# Fitting a helical minibinder to a WXG100 protein

A long, mostly nonpolar helical surface poses a problem of fit: a binder must cover leucines, isoleucines and small alanines while accommodating the polar residues beside them. The target here, a WXG100 family type VII secretion target from Actinoalloteichus, offered such a surface to an 83-residue binder with two helices. All structures and binding effects described here were computed, and none was measured.

Target sequence: MSDNINYVYPKIAEGINIMRNSARGIQASVDGLRSDTQRQLASFDGEAANAYGSKSSLVTQAFASANNTLNNAATAIESAADNLQRQDRASAGGF

Starting binder: DRVIEELEAAIAEARQAYADLEALERDYIRAERRASSRRGPTRAERRLIRRIRRTIKRIKRLLREQIAAAELLIELYRELERS

Each mutant was compared with the parent sequence, meaning the best design up to that point. Mutations always refer to the binder.

## E45A+L73A+L80K

The predicted call on E45A+L73A+L80K was far worse binding. No reliable pose emerged. Binder L73 had covered target I12, G15, I16 and M19, while binder L80 had nestled among target I5, V8, Y9, I12 and L84. Shortening one leucine and charging the other plausibly undermined this nonpolar patch, although E45A may have contributed.

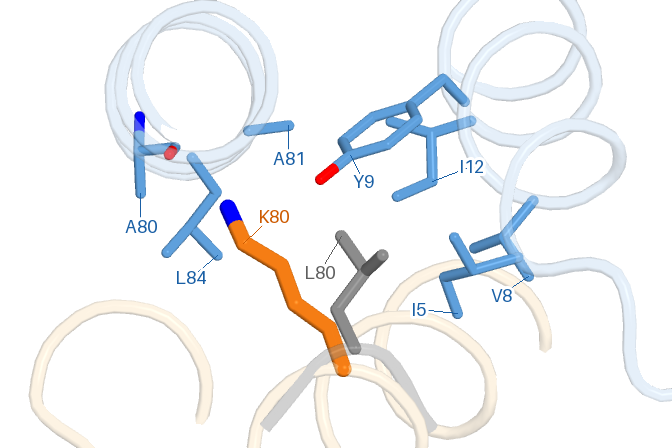
L80K, overlaid on the parent pose, is shown with the old side chain gray, the new one orange and target residues including I5, V8, Y9 and L84 blue. The close-ups each come from a single predicted structure, whose polar contacts are dashed; some don't hold up in repeat predictions, and the text doesn't count them.

## I49W+I59T

The I49W+I59T mutant was predicted to bind the target worse. On the second helix, binder position 49 exchanged target F44 for Y52. Binder I59 had touched target S29, V30 and F63, but threonine kept only F63. A smaller, polar side chain may have filled this space poorly.

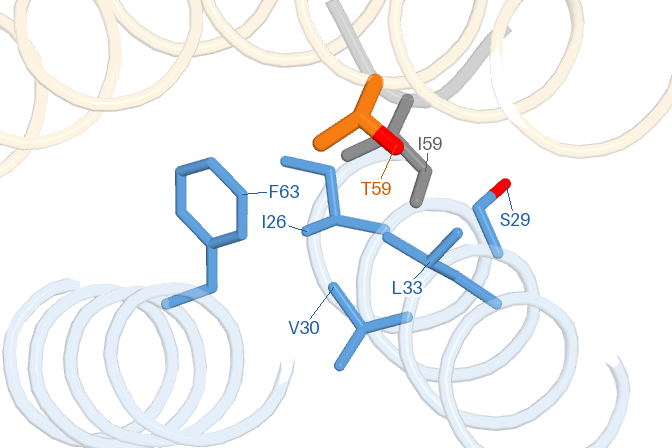
I59T is shown with target S29, V30 and F63.

## E13F+L73F

Our calculations indicated that E13F+L73F disfavored complex formation. Phenylalanine could not replace the hydrogen bonds from E13, on the binder's first helix, to target S65 and T69. Binder F73 retained only target I12 among the leucine's partners. Either loss could have mattered.

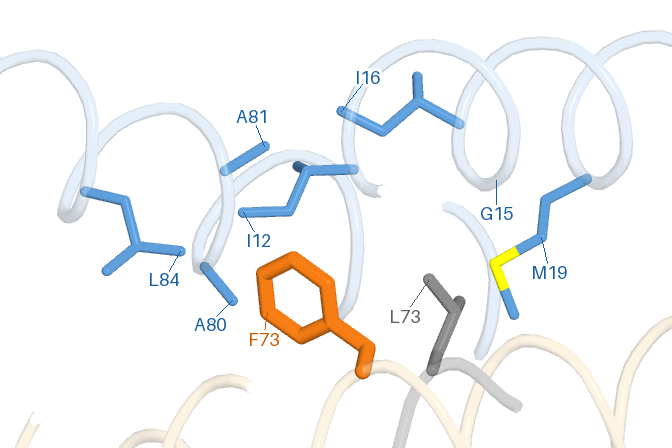
L73F is shown with target I12, G15, I16 and M19.

## E6I+R30L+E45V

For E6I+R30L+E45V, computed binding showed a large loss relative to the parent sequence. The binder could not be placed confidently. Its E6 had only grazed target A73 and A76, its R30 had no stable partner, and its E45 had rested against target F44. These modest contacts did not explain the loss.

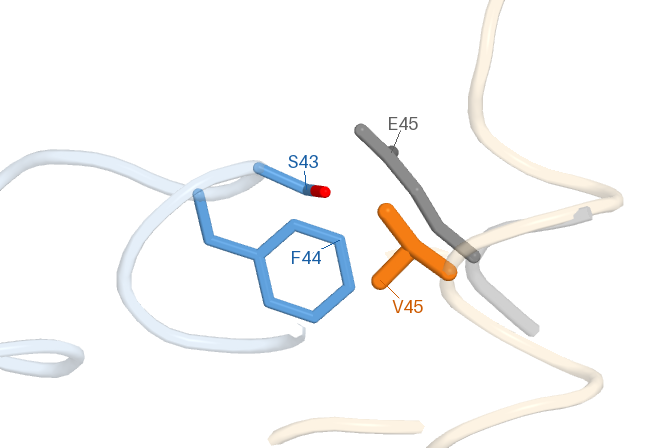
E45V is overlaid on the parent pose beside target S43 and F44.

## I49K+A69V+L80F

The prediction for I49K+A69V+L80F was worse binding. The pose shifted: binder position 49 lost target F44, and position 69 moved from target I18 to M19 and I77. Binder F80 met target M1, L84 and Q87, leaving most of the leucine's partners behind. Extra bulk on the second helix may have disturbed its alignment.

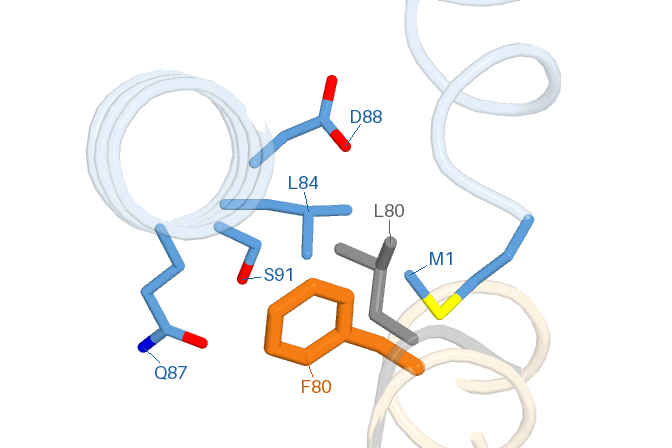
L80F is shown near target M1, L84 and Q87, with the old binder overlaid on the new pose.

## A10S+E45A

The A10S+E45A mutant bound the target worse in the model. Binder S10 still touched target T69 and L70, and binder A45 still touched target F44, so the immediate contacts offered no explanation. One possibility was the cost of burying a serine hydroxyl without a hydrogen-bond partner.

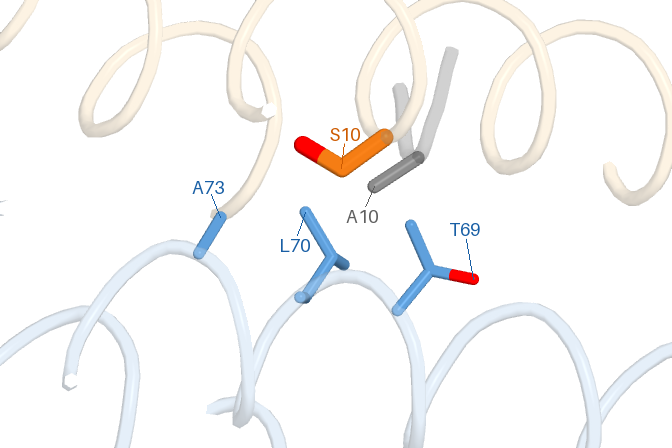
A10S is shown with target T69, L70 and A73.

## L73F+L76I

Calculations indicated that L73F+L76I made complex formation less favorable. Binder F73 kept the leucine's partners and added target I77, while binder I76 held target V8 and I12 but lost K11. Nearby, binder Y77 lost target L84 and binder L80 lost target Y9. The altered shapes may have fitted at their neighbors' expense.

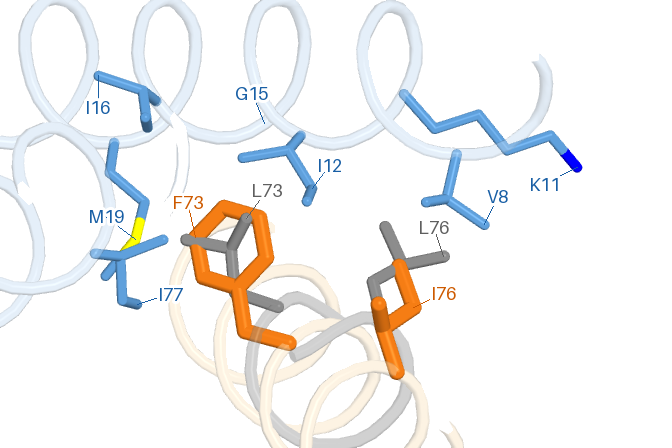
L73F+L76I is shown with target V8, K11, I12, M19 and I77.

## A69M+L76Y

Modelled binding of A69M+L76Y came out below that of the parent sequence. In a shifted pose, binder position 69 left target I18 for I12, G15, M19 and I77. Binder position 76 left target V8, K11 and I12 for N4, I5 and L84. The larger side chains probably suited the original arrangement poorly.

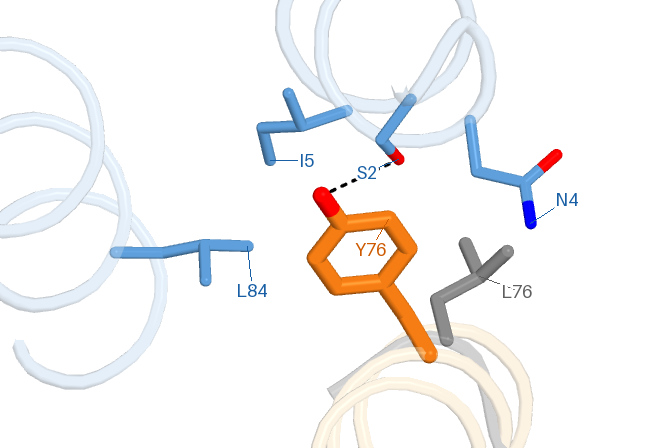
L76Y is shown near target N4, I5 and L84, with the old binder overlaid on the new pose.

## A14L+D27K+L62A

For A14L+D27K+L62A, the computed verdict was far worse binding. No dependable complex was obtained. Binder D27 had formed a salt bridge with target K55, so lysine presumably turned attraction into repulsion. However, L62A also shortened a side chain covering target G25 and I26, and A14L added bulk near target A66 and L70.

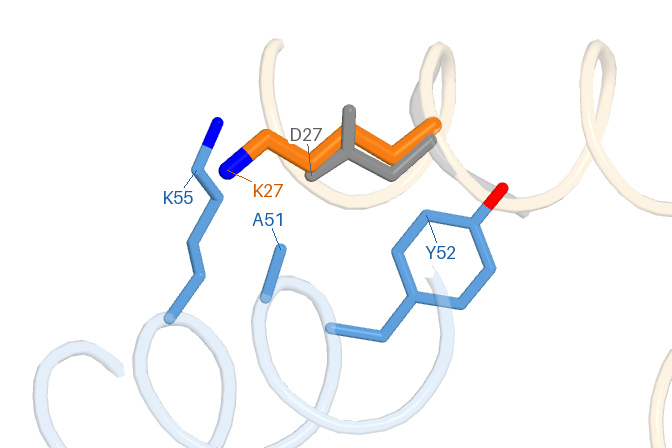
D27K is overlaid on the parent pose beside target A51, Y52 and K55.

## R58L+I59L+L73E

The R58L+I59L+L73E mutant was expected to bind far worse. Binder L58 reached target I26, and binder L59 met target I26, F63 and A66. Binder E73 lay among target I12, I77, A80 and A81. Despite a hydrogen bond to the target A81 backbone, stripping water from a carboxylate in these nonpolar surroundings was probably costly.

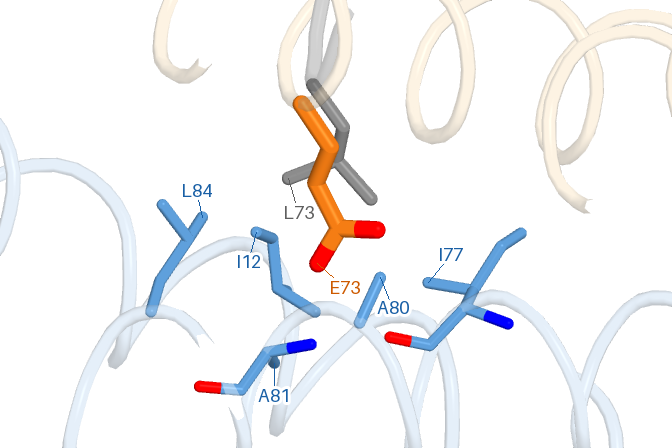
L73E is shown near target I12, I77, A80 and A81, with the old binder overlaid on the new pose.

## P41S+I59L

Our calculations indicated that P41S+I59L favored complex formation. Binder L59 kept target S29, V30 and F63 and added I26, while binder loop position 41 had no stable contact before or after. Leucine's different branching may have fitted better, a benefit perhaps masked earlier by R58L+L73E, but a loop effect could not be excluded. This mutant became the parent sequence.

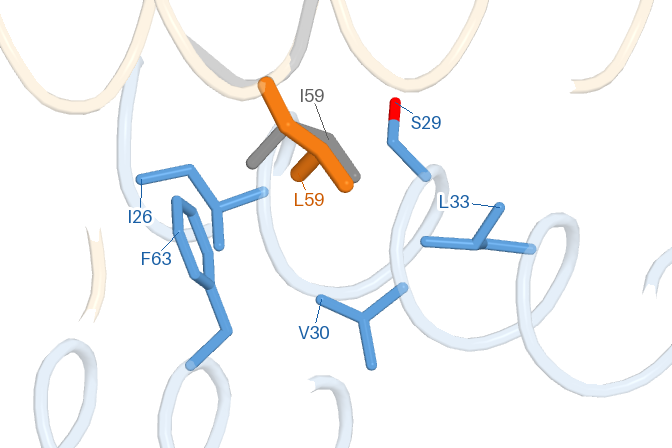
I59L is shown with target I26, S29, V30 and F63.

## A31L+L63A+E79Q

For A31L+L63A+E79Q, predicted binding showed a gain over the parent sequence. Binder L31 settled against target Y52, which alanine had only brushed, and binder A63 still reached target F63. E79Q gave up a hydrogen bond to target Y7 and most of its packing. New nonpolar contact at position 31 may have outweighed that loss. All three mutations were carried forward.

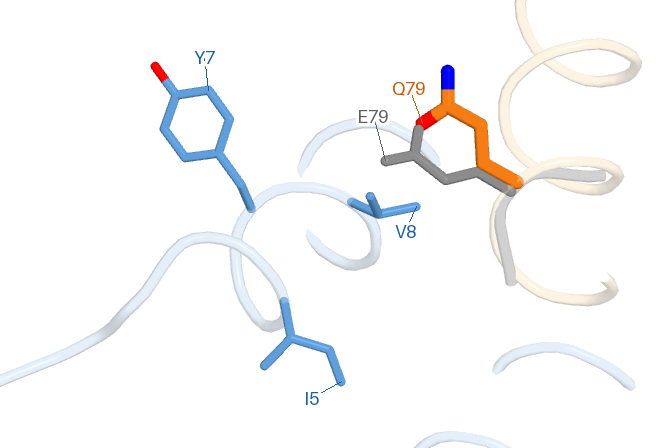
E79Q is shown with target I5, Y7 and V8.

## E13H+A17V+L24W

The predicted call on E13H+A17V+L24W was far worse binding. Binder H13 lacked glutamate's hydrogen bonds to target S65, T69 and the A66 backbone. Binder V17 kept target A62 and F63, and binder W24 added target S56 to K55 and V59. As with E13F, lost hydrogen bonding was a plausible cause, though crowding was also possible.

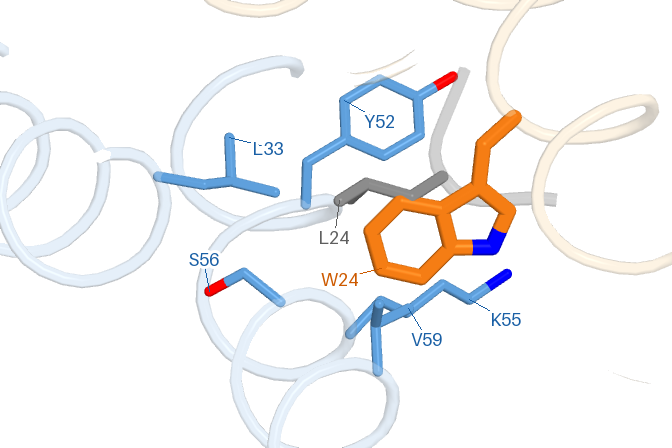
L24W is shown with target K55, S56 and V59.

## L7N+Y18Q+L73M

The L7N+Y18Q+L73M mutant was predicted to bind about as well as the parent sequence, which was retained. Binder N7 gained a hydrogen bond to the target A73 backbone, and binder Q18 stayed peripheral. Binder M73 kept target I12, G15 and I77 but lost I16 and M19. Gains and losses may have cancelled.

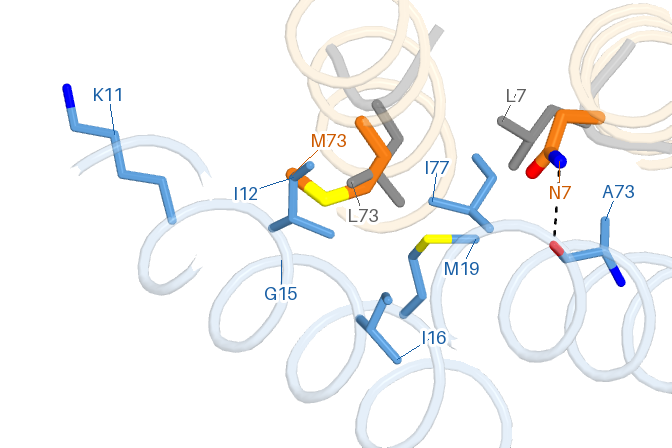
L7N+L73M is shown with target I12, G15, M19, A73 and I77.

## E6Y+A70Y+L73F

Calculations indicated that E6Y+A70Y+L73F strongly disfavored complex formation. No trustworthy pose was found. Binder E6 had rested on target A73, while binder A70 and L73 had both lain near target M19. Three aromatic rings may have demanded more room than the facing helices allowed.

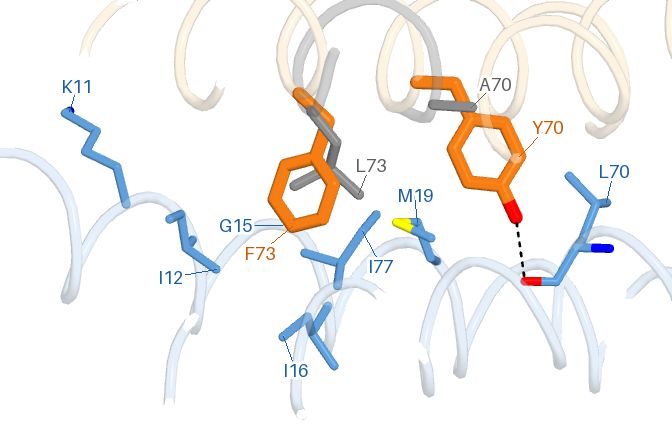
A70Y+L73F is shown with target I12, G15, I16, M19 and L70.

## I4V+E6Q+L73V

Computed binding of I4V+E6Q+L73V showed a gain over the parent sequence. Binder V4 made no lasting contact, and binder Q6 stayed on target A73. Binder V73 kept target G15, I16 and I77 while releasing I12 and M19, and binder L7 regained target I77. The compact valine may have let the helices settle, although its effect was not isolated. All three mutations entered the parent sequence.

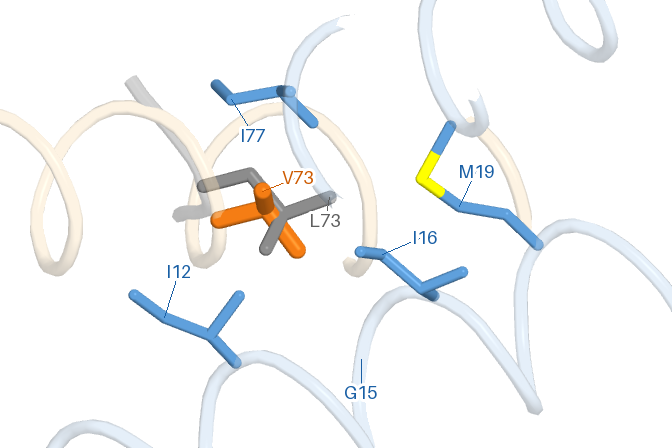
L73V is shown with target I12, G15, I16, M19 and I77.

## A23G+L48K

For A23G+L48K, the prediction was no appreciable difference in binding. Binder position 23 still only grazed target K55. Binder K48 kept target Q40 but lost D36 and R39, and binder Y28 lost its hydrogen bond to target Q40. These losses were apparently tolerated, but neither mutation was kept.

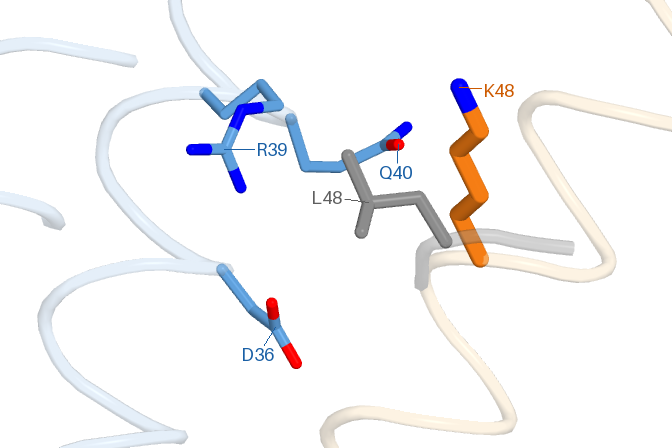
L48K is shown with target D36, R39 and Q40.

## R38Q+L62R+Y77F

The R38Q+L62R+Y77F mutant bound about as well in the model. Binder loop position 38 remained without a stable partner. Binder R62 preserved packing against target G25 and I26, probably through its aliphatic stem, and hydrogen-bonded to target S29 and the G25 backbone. Binder F77 kept tyrosine's partners and added target I12, suggesting that the hydroxyl was dispensable. The parent sequence was unchanged.

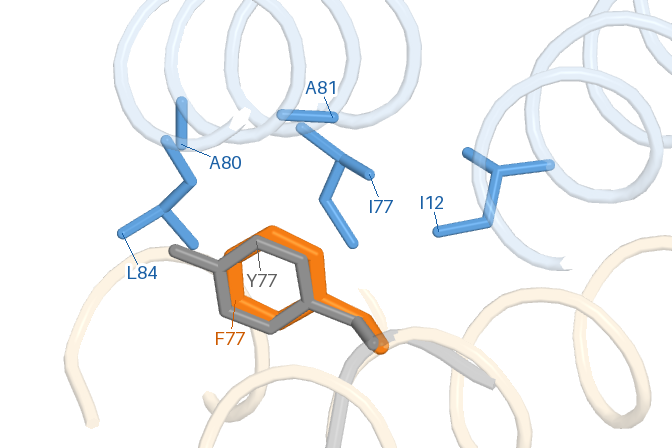
Y77F is shown with target I12, I77, A80, A81 and L84.

## The resulting design and the target's preferences

The best design overall carried I4V+E6Q+A31L+P41S+I59L+L63A+L73V+E79Q. It was predicted to bind far better than the starting binder, with a confidently modelled interface.

Final binder: DRVVEQLEAAIAEARQAYADLEALERDYIRLERRASSRRGSTRAERRLIRRIRRTIKRLKRLAREQIAAAELVIELYRQLERS

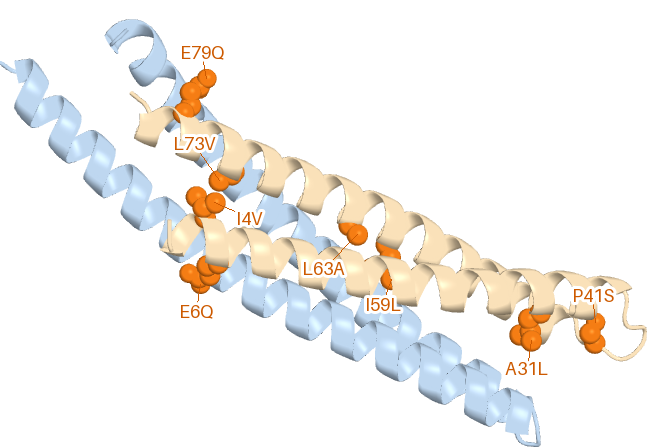
The final complex is shown with the target pale blue, the binder pale orange and side chains differing from the start as orange spheres.

Because mutations came in groups, preferences at single positions remained inferences. The predictions favored a long stripe of modestly sized nonpolar side chains. On the binder's second helix, L59 covered target I26 and V30, V73 faced target G15 and I16, L76 and L80 shared target V8 and I12, and an aromatic ring at 77 met target I77 and L84. On the binder's first helix, small A10 faced target L70, while L21, L24 and L31 extended the stripe toward target Y52.

The favored designs also kept two polar pairings: binder E13 with target S65 and T69, and binder D27 with target K55. Binder positions 48 and 62 tolerated long, positively charged side chains.

The predictions disfavored combinations that placed charge at binder position 73 or 80, threonine at 59, or extra bulk at 69, 70, 76 or 80. At binder position 73, designs with valine, leucine or methionine could fare well, whereas all those with alanine or phenylalanine fell behind. Overall, the models favored closely fitted aliphatic packing with the flanking polar partners intact.